Designing a minibinder against a DUF3077 domain-containing protein

The surface covered by the binder was a helical face of a DUF3077 domain-containing protein from Pseudomonadaceae. It was rich in nonpolar side chains, with charged residues interspersed. The 65-residue minibinder laid two helices across it.

Target sequence: MKAHTQPQAVTRHRGFGDVPRGIPVFAVQQGVPAVDALEYALCMLSAASSQVRAGAEAARDVDDETCKWATYYLLESVEALLSASISGMREEVQ

Starting binder: MIERVIPLLKESIDKDNRVLEKVAIGSPQSIREAISLLKQIIQLLKEAKKLLVISIEEDRRERNN

Backbone model:
Amino acid sequence: MKAHTQPQAVTRHRGFGDVPRGIPVFAVQQGVPAVDALEYALCMLSAASSQVRAGAEAARDVDDETCKWATYYLLESVEALLSASISGMREEVQ
Amino acid sequence: MIERVIPLLKESIDKDNRVLEKVAIGSPQSIREAISLLKQIIQLLKEAKKLLVISIEEDRRERNN
């Protein structure tokens, strides 16, 4: 019969975006299907990779520092998505 | 420094795709493997962020001289 009860893992709340005062500026929301969070993270990784490649080409007439910080913050978001997904996957297994 | 970031991001993308495959399978073993891959990705990203900061600091010294 159709007694399907296998729930998909969802994210846990995970703050990120550190400021000197210690309160994170952003958060991964609780309850996002882990698959969706991980696909979004893949998009952000792909964007970060493209941006780093563009900066690695010998174009020193643009502000590379701003691009490097943009990449840094993209990677912070990816870390948060992955951490929130790990937490959700562990809750499903406990 | 920046050229060392590129392979870290490529490896992270490859592993993330493998995570999605394992999540789709959904077995307890596949989920444990996905978690292990995710932890590896997080470490790669921490390394990449460190290299980005170093690269920024190098650029600042060159601009200020």

None of these binders was made or tested, and all structures and binding effects were computed.

Binder helix 1 ran along the target's L38, L42, L45 and V52. Helix 2 covered the target's Y72, L75, L82, I86 and M89, and formed salt bridges with its E65, K68 and E79. All mutations below were in the binder. Each mutant was compared with the parent sequence, meaning the best design up to that point.

1. As a variant of the parent sequence, I35V/K49F was predicted to be a weaker binder. Binder K49 had lain against the target's Y72 and L75 and paired with its E79, while binder I35 had covered target M89 and R90. The mutant settled in a different pose, with F49 on the target's distant V35, so the loss could not be traced to one contact. Both mutations were discarded.

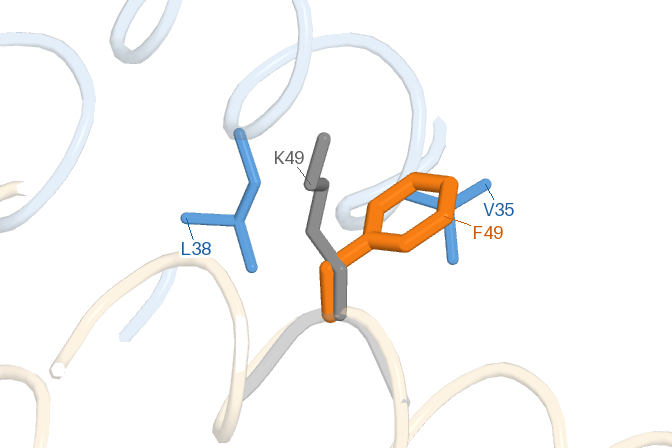
K49F near target V35 and L38, with the old binder overlaid on the new pose, the old side chain gray, the new one orange and target residues blue. In every panel, a dashed line is a polar contact in that particular model; the text counts only contacts that most of the models share.

2. The L9W/I54L mutant probably bound much more strongly, according to the prediction. In helix 1, W9 kept leucine's contacts with target A48, S49 and L75 and also reached V52 and T71, although binder V5 and I6 lost contacts. Position 54 made no lasting contact before or after. The larger ring may have filled the space better, but neither mutation was isolated. This became the parent sequence.

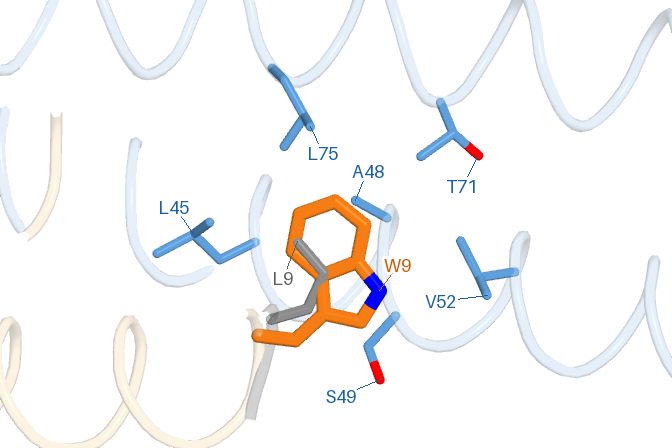
L9W among target L45, A48, S49, V52, T71 and L75.

3. With D16L and K49R in place, predicted binding was stronger than for the parent sequence. Binder D16 had hydrogen-bonded to the backbone of target L42, whereas L16 nestled against target L38, A41 and L42, a patch that plausibly suited a nonpolar side chain. Binder R49 kept the salt bridge to target E79, added a hydrogen bond to Y72 and reached E76. Both mutations were carried forward.

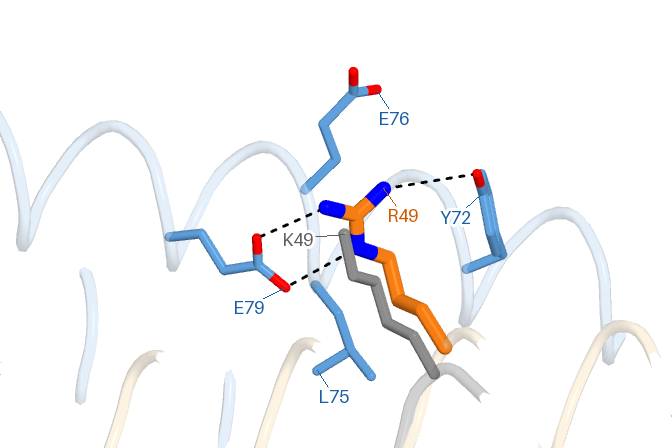
K49R beside target Y72, L75, E76 and E79.

4. With W9L and L38A, the modelled association with the target improved. Both side chains shrank: binder L9 touched target S49, V52 and L75, and binder A38 retained only target I86. Meanwhile, binder V5 and I6 regained target V52, and binder S12 met target L45. Less bulk may have let helix 1 seat more closely. This mutant became the parent sequence.

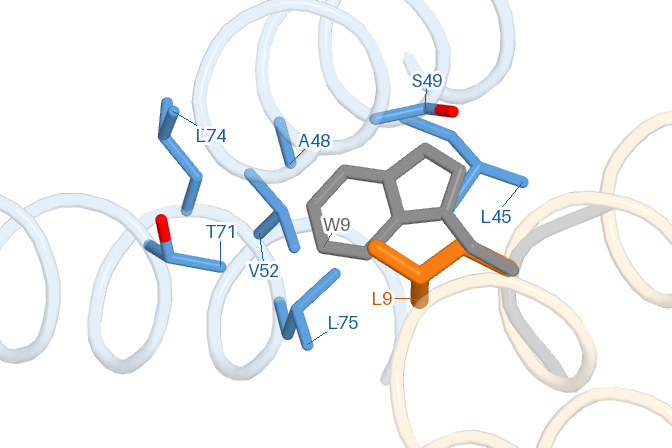
W9L among target L45, A48, S49, V52, T71, L74 and L75.

5. Checked in silico, L45V/R49M looked like a wash. Binder V45 touched target L75 instead of V78 and E79. Binder M49 still lay along target Y72, L75 and E76, but without arginine's hydrogen bond and salt bridge, suggesting that these were dispensable here. The parent sequence was retained.

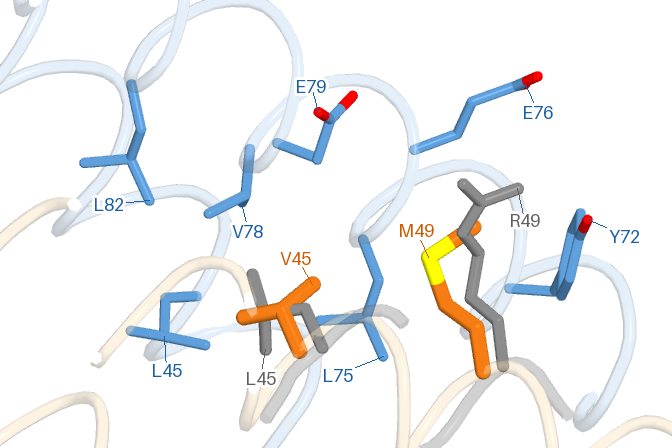
R49M and L45V near target Y72, L75, E76, V78 and E79.

6. Following L9W and L16V, the complex showed impaired binding in the prediction. Binder W9 again made broad contact, including a hydrogen bond to the backbone of target L45, but binder V5, I6 and S12 lost contacts. The shorter V16 kept target L42 and lost A41. Tryptophan had now appeared in both a gain and a loss, so its value may have depended on the accompanying residues. Neither mutation was kept.

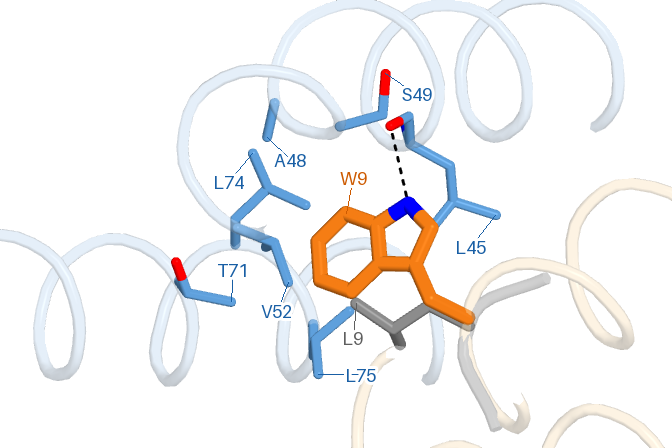
L9W among target L45, A48, S49, V52, T71, L74 and L75.

7. As a variant of the parent sequence, I42L/S55I was predicted to be an equally effective binder. Binder L42 stayed on target L82 and traded S83 for E79 and I86. Binder I55 leaned on target K68 but could not supply serine's hydrogen bond, apparently at little cost. The parent sequence stood.

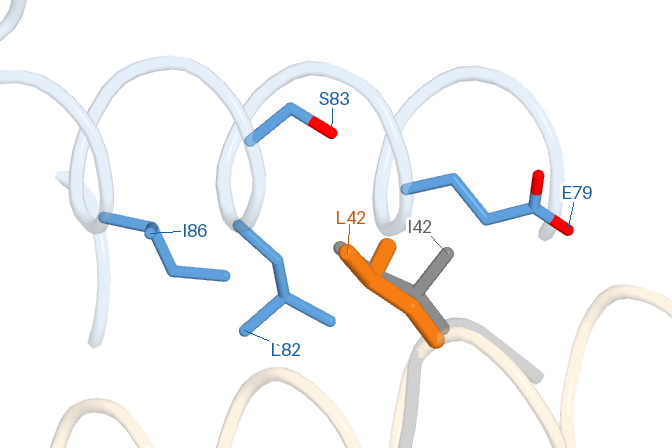
I42L beside target E79, L82, S83 and I86.

8. The R49K/S55T mutant probably bound as strongly as the parent sequence, by prediction, and was not adopted. Binder K49 preserved the salt bridge to target E79 without the hydrogen bond to Y72, and binder T55 touched target K68 without hydrogen-bonding to it. This hinted that the gain in mutant 3 owed more to D16L than to K49R.

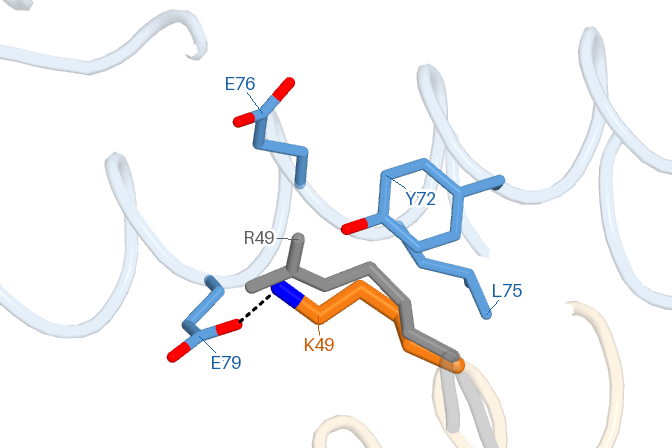
R49K beside target Y72, L75, E76 and E79.

9. With A34V and L45R in place, computed binding was weaker than for the parent sequence. Binder V34 made firmer contact with target M89. Binder R45 kept leucine's contacts with target V78 and E79, adding a salt bridge to E79 and a hydrogen bond to the L75 backbone. Burying a long, charged side chain may have cost more than these bonds repaid, though V34 could also have contributed. Both were dropped.

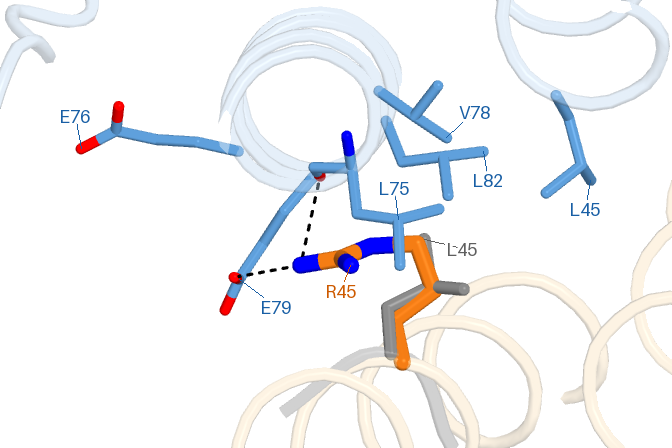
L45R among target L45, L75, E76, V78, E79 and L82.

10. With V53L and S55F, the modelled association seemed to hold. Binder L53 extended from target Y72 to W69, while binder F55 rested on target K68, again without serine's hydrogen bond. This end of helix 2 appeared to tolerate bulk without rewarding it, and the parent sequence remained.

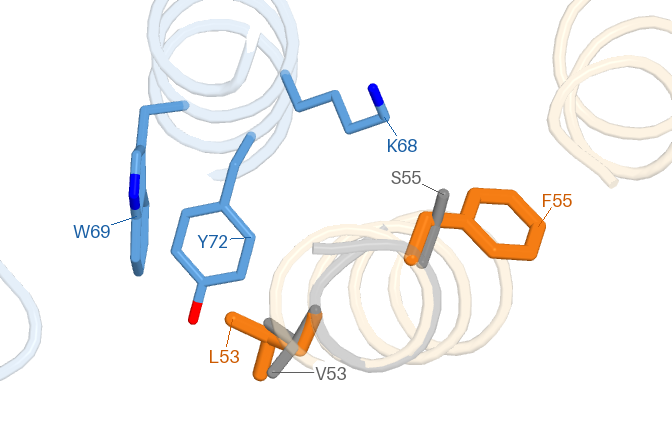
V53L and S55F beside target K68, W69 and Y72.

11. Checked in silico, L16F/R49K looked like an even trade. Binder F16 added target L38, L45 and L82 to leucine's A41 and L42, while binder K49 again kept the bridge to target E79. Contacts lost by binder S12, V19 and I42 may have offset the ring's wider reach. Neither mutation was kept.

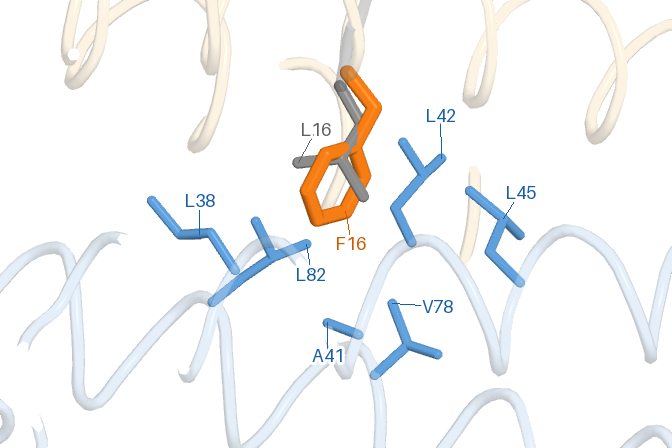
L16F among target L38, A41, L42, L45, V78 and L82.

12. Following R49A and R63E, predicted binding was unchanged. Binder A49 touched only target Y72, and binder E63 lost arginine's salt bridge to target E65. Neither bridge seemed essential, perhaps because binder K46 and R60 already paired with those glutamates. The parent sequence stayed.

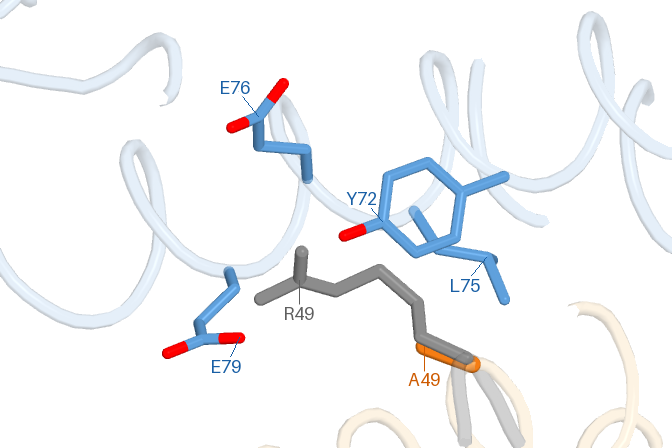
R49A beside target Y72, L75, E76 and E79.

13. As a variant of the parent sequence, K39S/D59K was expected to bind equally well. Binder S39 only grazed target I86, where lysine had rested. Reversing the charge at binder position 59 removed both a salt bridge to target K68 and a likely repulsion from target D64, effects that may have cancelled. The mutant was set aside.

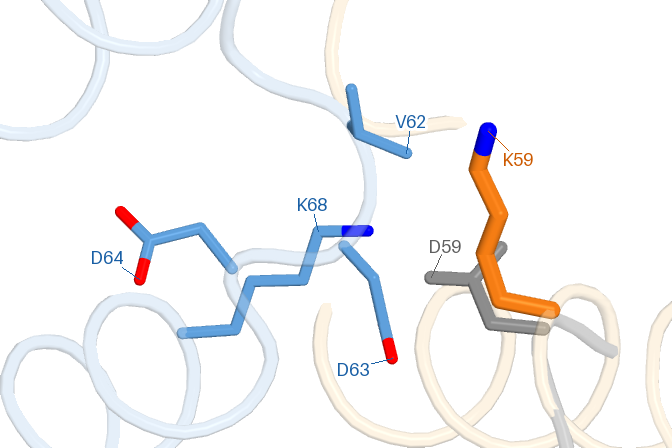
D59K near target V62, D63, D64 and K68.

14. The R49K/D59E mutant probably bound as strongly in the model, and the parent sequence was kept. Both mutations conserved charge. Binder K49 still paired with target E79, and binder E59, like aspartate, paired with target K68 while lying near the acidic D64.

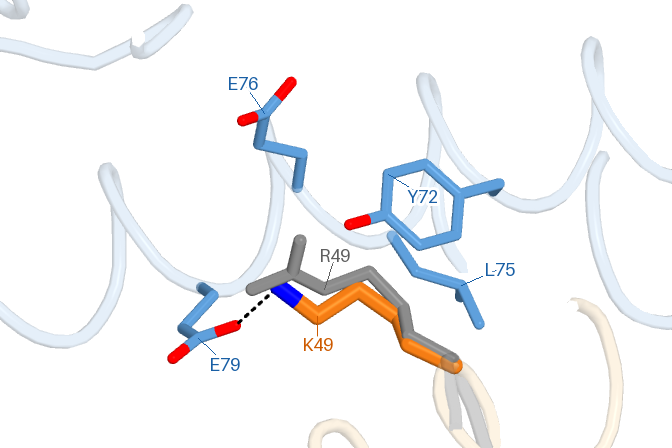
R49K beside target Y72, L75, E76 and E79.

15. With L9I and L16I in place, predicted binding was about the same as for the parent sequence, which was retained. Binder I9 exchanged target V52 for A48, and binder I16 kept target A41 and L42 while adding L45. Both sites apparently accepted a differently branched side chain of equal size.

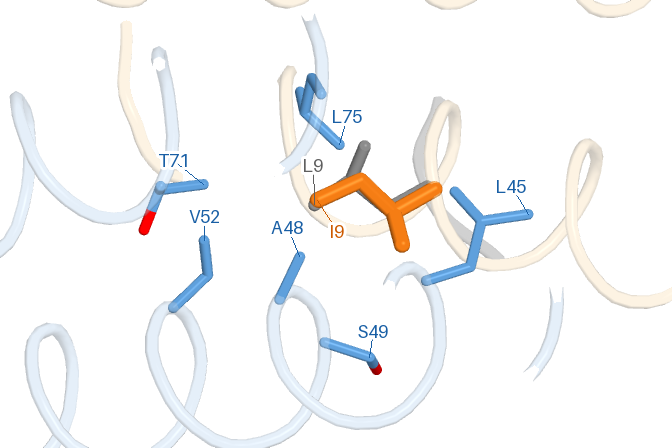
L9I among target L45, A48, S49, V52, T71 and L75.

16. With S12E and R60M, the computed association seemed to hold. Binder E12 lay on target L45 as serine had, without gaining a salt bridge. Binder M60 gave up the bridge to target E65, which binder R63 could still supply. Neither mutation was carried forward.

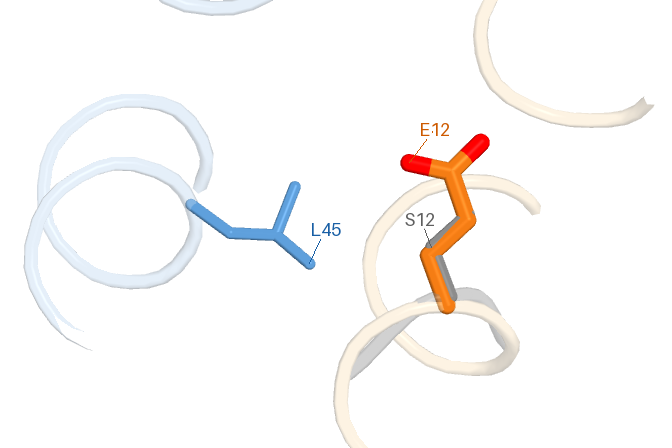
S12E beside target L45.

17. Checked in silico, L20T/L45A looked like a wash and was not adopted. Binder T20 withdrew from target E39 and only brushed L38, while binder A45 lost target V78 but kept E79. Since mutants with valine or alanine at binder position 45 held up, the loss in mutant 9 was unlikely to reflect simply the removal of leucine.

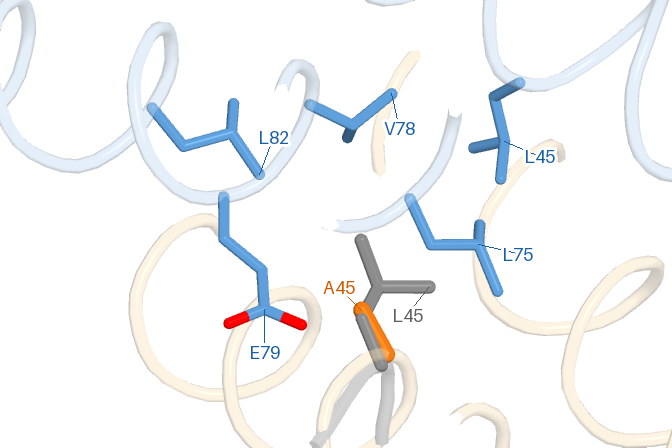
L45A near target L45, L75, V78, E79 and L82.

The best design overall was mutant 4, predicted to bind far better than the starting binder. It carried D16L, L38A, K49R and I54L, with leucine restored at position 9.

Final binder: MIERVIPLLKESIDKLNRVLEKVAIGSPQSIREAISLAKQIIQLLKEARKLLVLSIEEDRRERNN

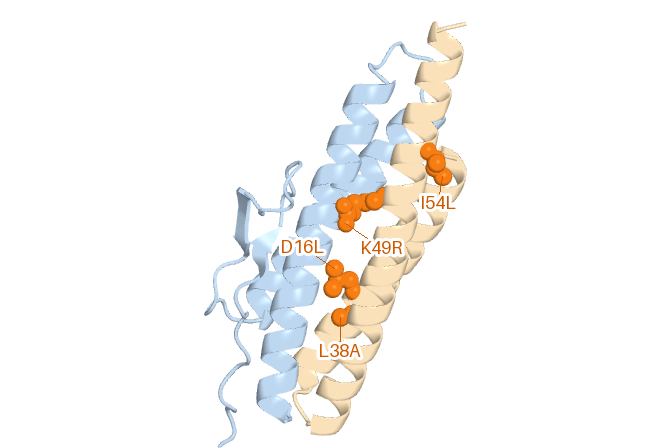
The whole final complex, with the target pale blue, the binder pale orange and side chains that differ from the start as orange spheres.

The predictions favored a largely nonpolar interface along both helices. Binder position 16, facing target A41 and L42, suited leucine, isoleucine or phenylalanine, whereas valine appeared in a poorer mutant. Position 9, facing target S49 and L75, suited leucine or isoleucine, with mixed results for tryptophan. On helix 2, the favored design had alanine at 38, leucine or isoleucine at 42 against target L82, and a small or medium nonpolar residue at 45. Binder I31, I35, L52 and I56 also carried the interface, though their individual importance was not established.

Individual polar bonds at binder positions 49, 55, 59, 60 and 63 could be given up with little predicted effect, and extra contacts alone did not ensure a gain. The combinations to avoid, by prediction, were I35V with K49F, L9W with L16V, and A34V with L45R, the last placing a charge among the target's nonpolar side chains.